A binder for this site on the small subunit of bacterial acetolactate synthase had to satisfy two kinds of chemistry at once. One part of the surface was a helix with exposed hydrocarbon side chains flanked by arginines, and the other was a strand offering backbone groups for hydrogen bonding. All structures and outcomes were computed, so statements about binding reflect predicted interface quality and were not tested by experiment.

Target sequence: MSAARPAPAADPIGTHAISVFVNNKPGVLVRVALVFARRGFNIESLVVSPGVEDRFSRMTITCSGRRDDLVQVVKQVAKLIDVVHAIDHTRA

Starting binder sequence: NEEEKVREAVLENIAILRKEASKKEQIKVIRQFIPMLENKQQIGILWDYKKVTDEERQVQLKTFKEVLEEIESQ

Modelled complex:
């Protein structure tokens, strides 16, 4: 049975927001950016601010791309050294 | 001085990028940062957890452009 698609359910290009909580270490910035670059994902903004404790920072990233691709980017970022966690805020 | 510290922080990140990425990937990453810095974004490492000044951001931008030119000329 082939049902008519209710809204465009294809995964269109959209704007997404990610929060990445990191240890303040040399290289974390470029390693995060490298994950995006390897997947051809465009970062529109990247802002770093102090975390609650001074040894931590929060990267707030906006980007454009397909949501399924973003899910993979978030998973890869979360695996990086010095990344505590990464949160996709697009659904929040 | 502060400008030297900002330059050194950029170069330290570049050294890590050189160890972990191909030349093509290095160019891609650096080319993402340049327009962010031109658009006054705070992308740098806060070496004392403070925002970088406009002067410090210009040092970041100059340093990334110099590295990009070096890589592309190789």
């Amino acid at each position: 049975m082939s049902a008519a698609r209710p809204a465009p359910a294809a995964d269109p290009i959209g704007t997404h927001a990610i929060s990445v909580f990191v240890n303040n270490k040399p290289g974390v910035l470029v390693r995060v950016a490298l994950v995006f670059a390897r997947r051809g994902f465009n970062i529109e903004s990247l802002v770093v601010s102090p975390g609650v404790e001074d040894r931590f920072s929060r990267m707030t990233i906006t980007c454009s791309g397909r949501r399924d691709d973003l899910v993979q980017v978030v998973k890869q970022v979360a695996k990086l050294i010095d990344v505590v966690h990464a949160i996709d805020h697009t659904r929040a | 001085n502060e400008e030297e510290k900002v330059r050194e922080a950029v170069l330290e990140n570049i050294a890590i990028l050189r160890k972990e990425a191909s030349k093509k990937e290095q160019i891609k990453v650096i080319r993402q940062f340049i327009p962010m810095l031109e658009n006054k974004q705070q992308i740098g490492i806060l070496w004392d957890y403070k925002k970088v000044t406009d002067e410090e951001r210009q040092v970041q931008l100059k340093t990334f452009k110099e590295v990009l030119e070096e890589i592309e000329s190789q």

In the starting model, the binder's first two helices covered target V30, A33 and L34, while binder E20 and E25 formed salt bridges with target R31 and R38, respectively. A loop following these helices ran along the target strand around L46 and V48. Each trial introduced substitutions into the best design so far, termed the reference, and was compared with it.

Trial 1 changed K to R at position 28, in the binder's second helix, and was predicted to be tolerated. The arginine kept the lysine's charge and its contact with target A37, and added a hydrogen bond to the backbone of target G40. The extra bond brought no evident gain, and the lysine was retained.

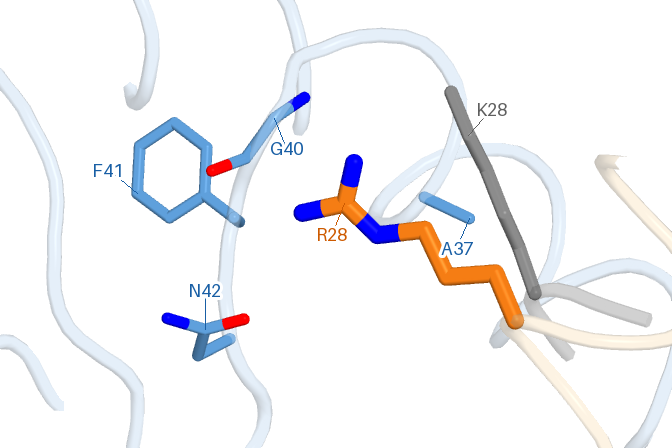
K to R at position 28 near target A37, G40, F41 and N42, with the old side chain in gray, the new one in orange and target residues in blue. The close-ups each come from a single predicted structure, whose polar contacts are dashed; a bond that most other predictions lack is treated as absent in the text.

In trial 2, A to L at position 21, between the binder's helices, was predicted to be severely damaging. Leucine touched target L34 as alanine had, but binder L17 lost that residue, and binder E20 lost its packing against target R31 and its backbone hydrogen bond to target R38. The larger side chain probably pushed its neighbors off the target helix.

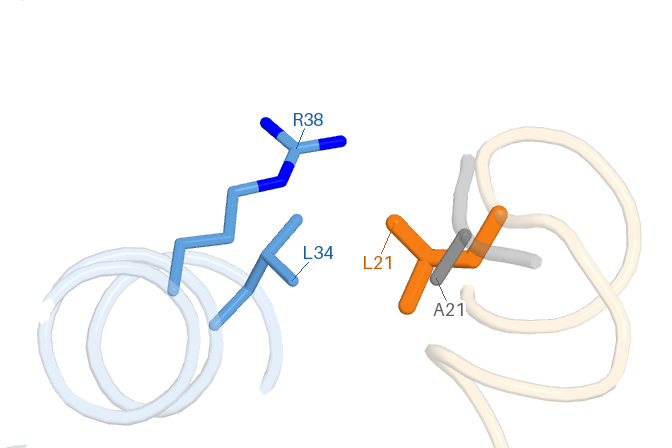
A to L at position 21, with target L34 and R38.

Trial 3 combined F to D at position 33 with Y to H at position 49, and the pair was predicted to be severely damaging. In the reference, F33 of the second helix lay against target L29, V30 and A33, and the loop residue Y49 met target N24 and D54. The variant could not be placed reliably on the target. Burying a carboxylate against a nonpolar patch was a plausible cause, although the two effects were not separated.

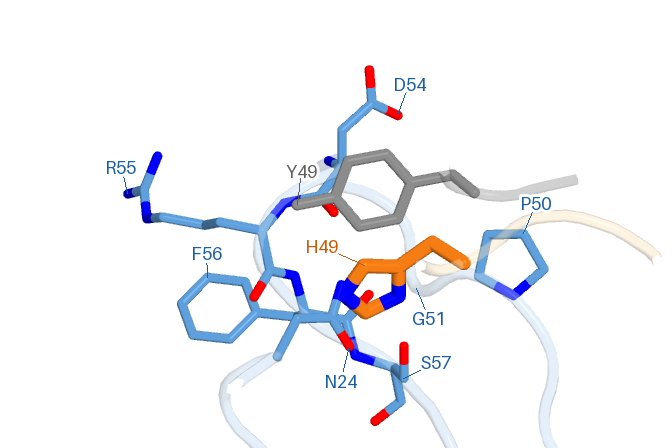
Y to H at position 49, with the variant overlaid on the earlier pose, near target N24, P50, D54 and S57.

The substitution in trial 4, D to P at position 48 in the binder's long loop, was predicted to be advantageous. Neither residue made a persistent contact with the target, but the adjacent binder Y49 gained a hydrogen bond to the backbone of target V48 and contact with target S49. Proline restricts backbone rotation and may have held the loop in a suitable shape. This variant became the reference.

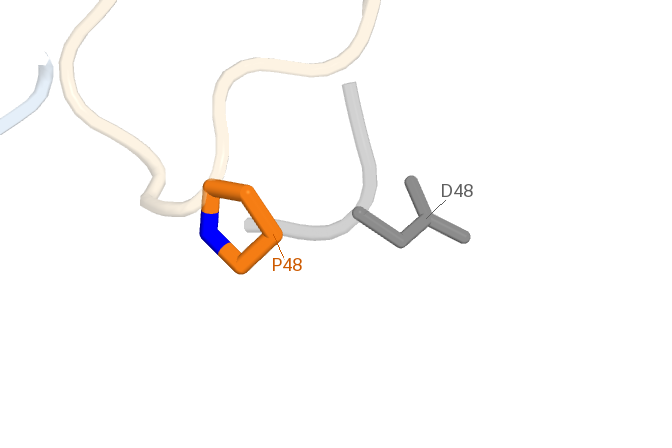
D to P at position 48, with the old binder overlaid on the new pose and no target residue close enough to be drawn.

Trial 5 paired Q to N at position 41 with Y to K at position 49, which together were predicted to be damaging. Binder Q41 had touched target S45 and bonded to the backbone of target L46, while binder Y49 had engaged target V48, S49 and P50. Neither replacement kept a lasting contact, and the backbone hydrogen bond between binder Q42 and target V48 disappeared. The loop appeared to loosen from the strand, through either substitution or both.

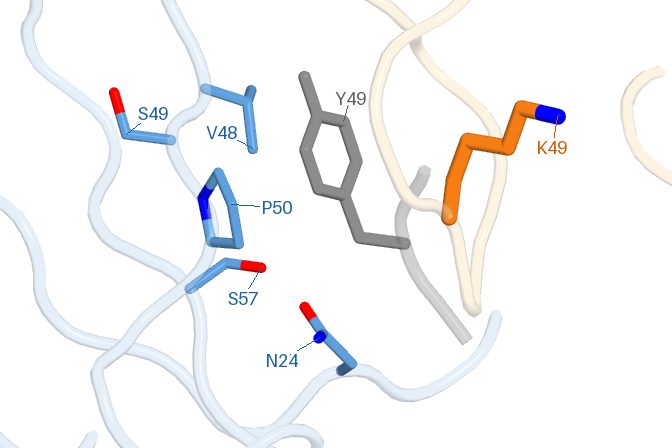
Y to K at position 49, with target N24, V48, S49, P50 and S57.

For trial 6, M to L at position 36 together with Y to A at position 49 was predicted to be tolerated. In the second helix, leucine exchanged methionine's contacts with target I43 and L46 for one with target S45. Alanine only grazed the surface that tyrosine had occupied. The tyrosine thus seemed dispensable, at least alongside this leucine, but the reference was unchanged.

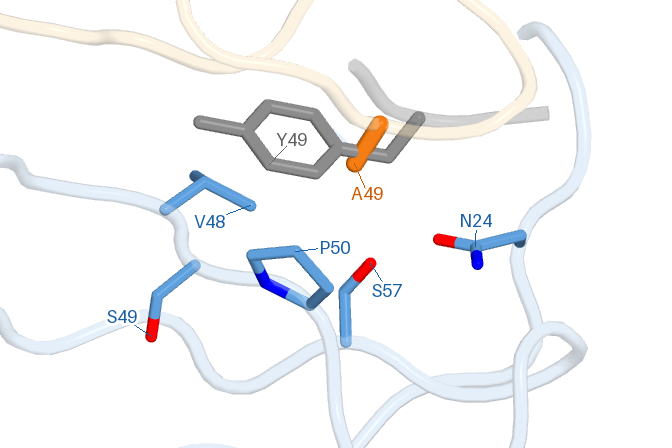
Y to A at position 49, with target N24, V48, S49, P50 and S57.

Trial 7, E to Y at position 20 in the binder's first helix, was predicted to be severely damaging. Tyrosine preserved the packing against target R31 and the backbone hydrogen bond to target R38, but a neutral side chain could not form the salt bridge with R31. Charge pairing was therefore probably the glutamate's main contribution.

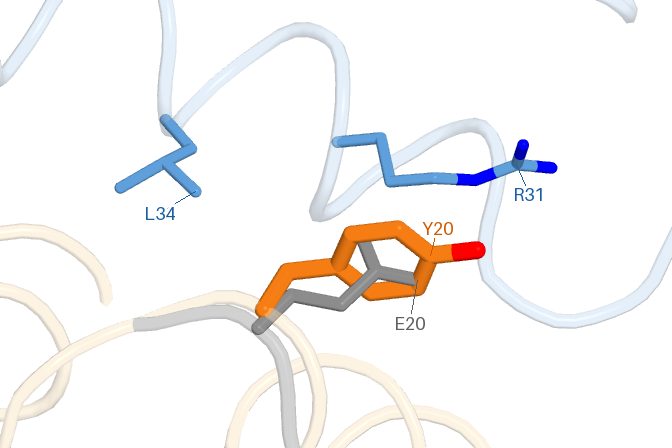
E to Y at position 20, with target R31 and L34.

In trial 8, M to L at position 36 was combined with W to Q at position 47, and the result was predicted to be advantageous. Leucine lay against target I43 and S45. In the binder loop, glutamine kept tryptophan's contacts with target K25 and P26 and also reached target N24, forming a hydrogen bond with it. Binder Q41 and I43 gained contacts with target V47 and L46, respectively. An amide plausibly suited the polar target loop, though neither substitution was tested alone. Both were carried into the new reference.

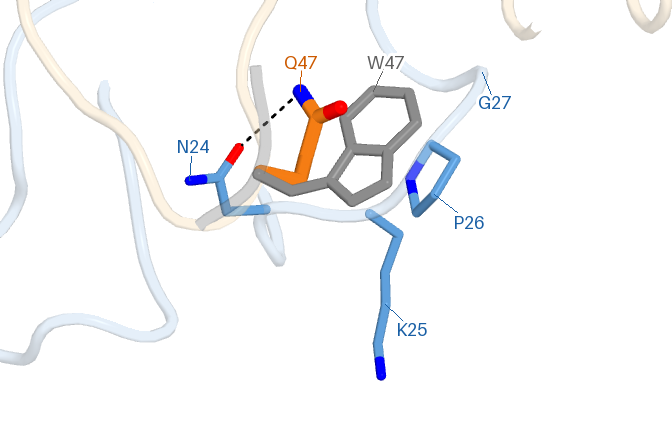
W to Q at position 47, with target N24, K25, P26 and G27.

Y to L at position 49, examined in trial 9, was predicted to be damaging. Leucine settled against target N24 and S57, giving up tyrosine's hydrogen bond and its packing along target V48, S49 and P50. Binder Q41 also lost target V47. Because alanine had been accepted in trial 6, poor accommodation of the leucine seemed likelier than a strict need for tyrosine.

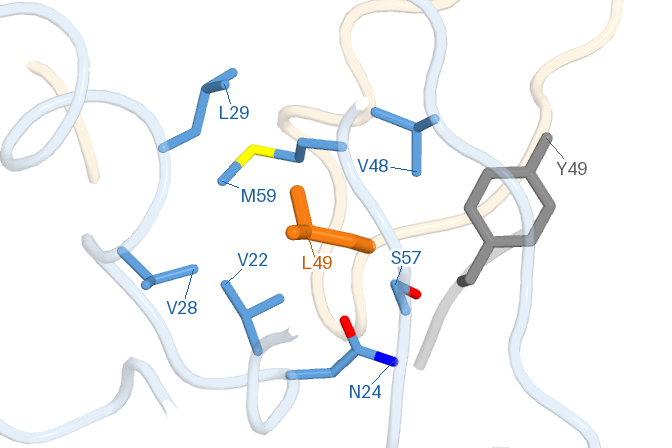
Y to L at position 49, with target residues including N24, V48 and S57.

Trial 10 introduced E to Q at position 12 and L to Y at position 36, a combination predicted to be severely damaging. Position 12, in the first helix, still touched target P26. Tyrosine made new hydrogen bonds to the backbone of target I43 and E44, but binder Q32 and Q41 lost theirs to the backbone of target F41 and L46. The bulky ring may have displaced these glutamines, although the lost charge at position 12 could also have mattered.

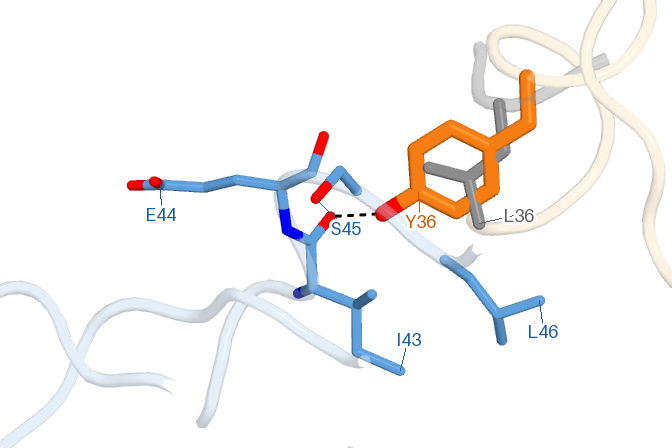
L to Y at position 36, with target I43, E44, S45 and L46.

In trial 11, I to W at position 43 with Q to L at position 47 was predicted to be damaging. Isoleucine had nestled against target L29 and L46, whereas tryptophan only brushed L46. Leucine made none of the glutamine's contacts, and binder Q42 lost its backbone bond to target V48. Added bulk, loss of the amide or both may have unseated the loop.

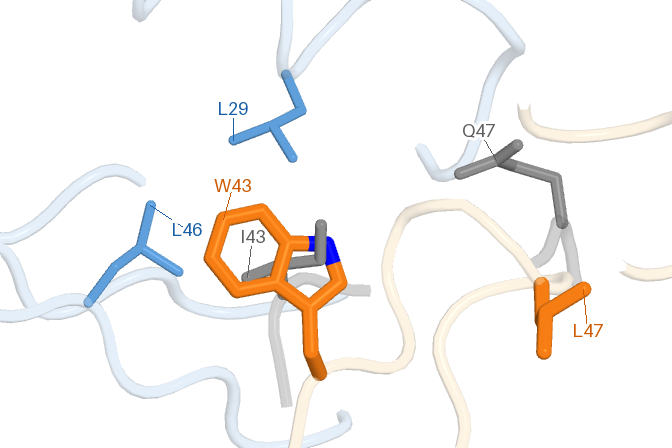
I to W at position 43 and Q to L at position 47, with the old binder overlaid on the new pose, near target L29 and L46.

Trial 12 joined L to I at position 17 with P to T at position 48 and was predicted to be damaging. In the first helix, isoleucine retained target V30 but no longer reached target L34. Threonine, like proline, scarcely met the target, yet the neighboring binder Q47 lost its hold on target N24. Both poorer helix packing and a more flexible loop were possible explanations.

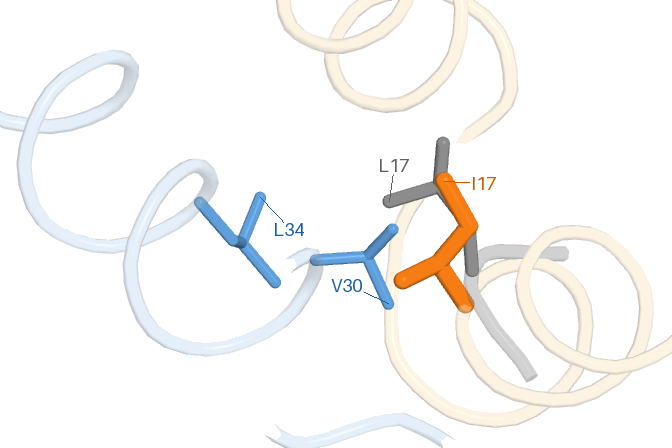
L to I at position 17, with target V30 and L34.

The change in trial 13, Y to V at position 49, was predicted to be tolerated. Valine lacked tyrosine's hydrogen bond but, unlike leucine, stayed against target V48, S49 and P50. Binder Q47 switched its hydrogen bond from target N24 to the backbone of target K25. A compact side chain apparently sufficed here, although tyrosine remained in the reference.

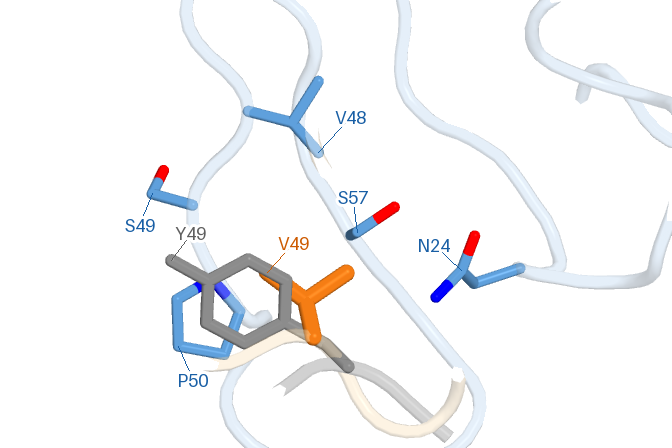
Y to V at position 49, with target N24, V48, S49, P50 and S57.

Trial 14 substituted N to F at position 13 in the first helix, which was predicted to be damaging. Phenylalanine kept the contact with target V30 and added target L29, but could not replace asparagine's hydrogen bond to the backbone of target G27. Binder E12 and E25 lost their packing against target P26 and L34, respectively. The extra nonpolar contact apparently did not offset these losses.

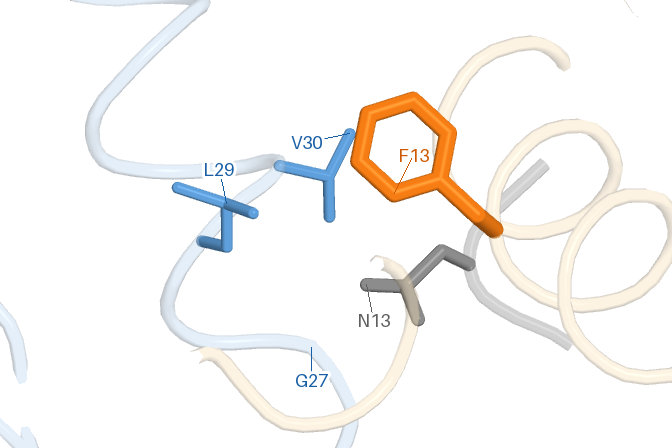
N to F at position 13, with target G27, L29 and V30.

With Y to W at position 49, trial 15 was predicted to be damaging. Tryptophan rested only on target N24, leaving the stretch from V48 to P50, and binder Q47 lost its hydrogen bond to N24. As with leucine, the side chain seemed unable to occupy the tyrosine's place.

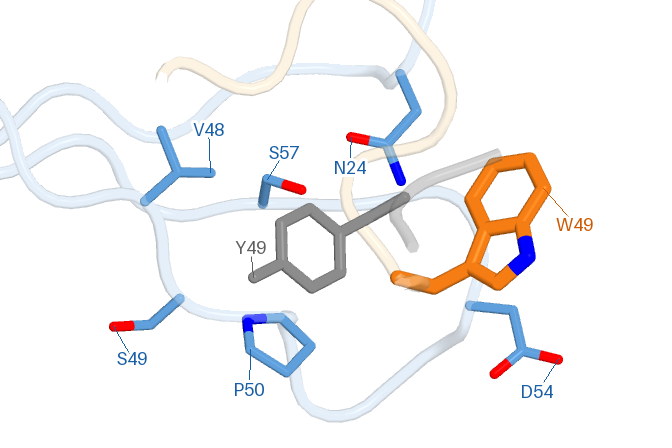
Y to W at position 49, with target N24, V48, S49, P50, D54 and S57.

In trial 16, Q to M at position 32 in the second helix was predicted to be tolerated. Methionine gave up the hydrogen bond to the backbone of target F41, kept target I43 and added target F36 and A37. Nonpolar packing probably compensated for the bond, and the glutamine stayed in the reference.

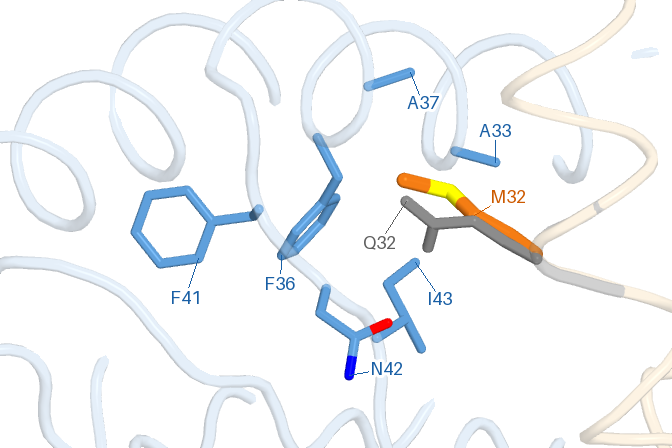
Q to M at position 32, with target A33, F36, A37, F41, N42 and I43.

Trial 17, G to A at position 44 in the binder loop, was predicted to be damaging. The added methyl group pressed against target V48, which glycine had hardly touched, but binder Q41, I43 and Q47 lost interactions with target V47, L46 and N24, respectively. The loop may have needed glycine's small size or backbone freedom.

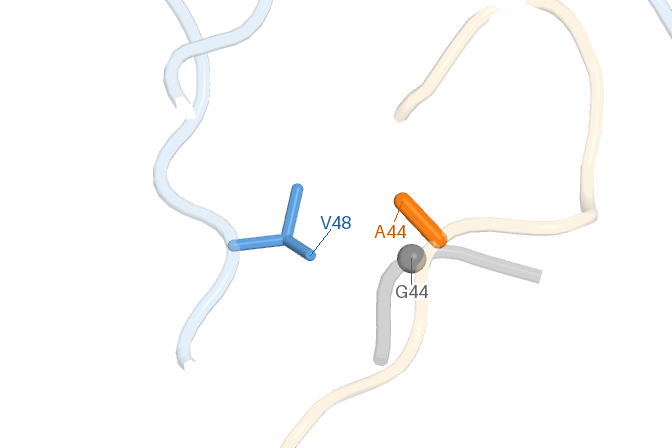
G to A at position 44, with target V48.

Q to G at position 41, in trial 18, was predicted to be damaging. Removing the side chain eliminated its packing against target S45 and V47 and its hydrogen bond to the backbone of target L46. Together with the loss of contact by asparagine in trial 5, this suggested that glutamine's reach helped fasten the loop to the strand.

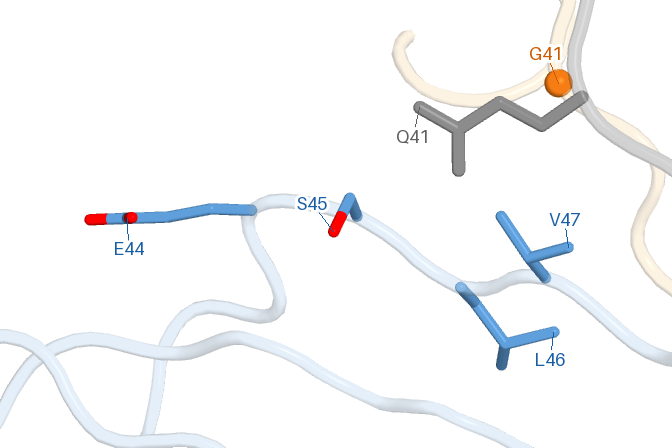
Q to G at position 41, with target E44, S45, L46 and V47.

The best design overall came from trial 8 and carried M to L at position 36, W to Q at position 47 and D to P at position 48. Its interface was predicted with confidence and was judged far better than that of the starting design.

Final binder sequence: NEEEKVREAVLENIAILRKEASKKEQIKVIRQFIPLLENKQQIGILQPYKKVTDEERQVQLKTFKEVLEEIESQ

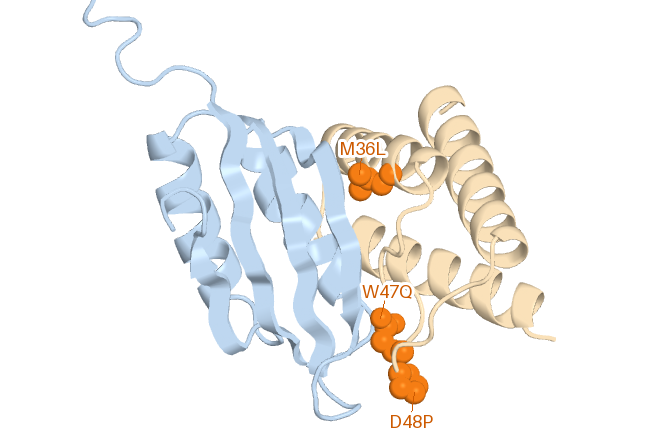
The final complex, with the target in pale blue, the binder in pale orange and side chains that differ from the start as orange spheres.

Against the target helix, the predictions favored an acidic residue at binder position 20 for target R31, a small residue at position 21, and asparagine at position 13 for the backbone of target G27. Binder L17, V29 and F33 covered the nonpolar patch and E25 paired with target R38, although none was varied alone. Along the strand and adjoining target loop, the predictions favored binder Q41, G44 and P48, with backbone pairing through Q42. Less direct evidence supported medium-sized nonpolar residues at positions 36 and 43 and an amide at position 47.

Binder position 28 accepted lysine or arginine, position 32 glutamine or methionine, and position 49 tyrosine, valine or, in one pairing, alanine. The predictions argued against added bulk at positions 13, 21 and 44, leucine or tryptophan at position 49, loss of the charge at position 20 or the side chain at position 41, and probably a charge at position 33. New contacts were generally of no predicted benefit when they displaced established ones nearby.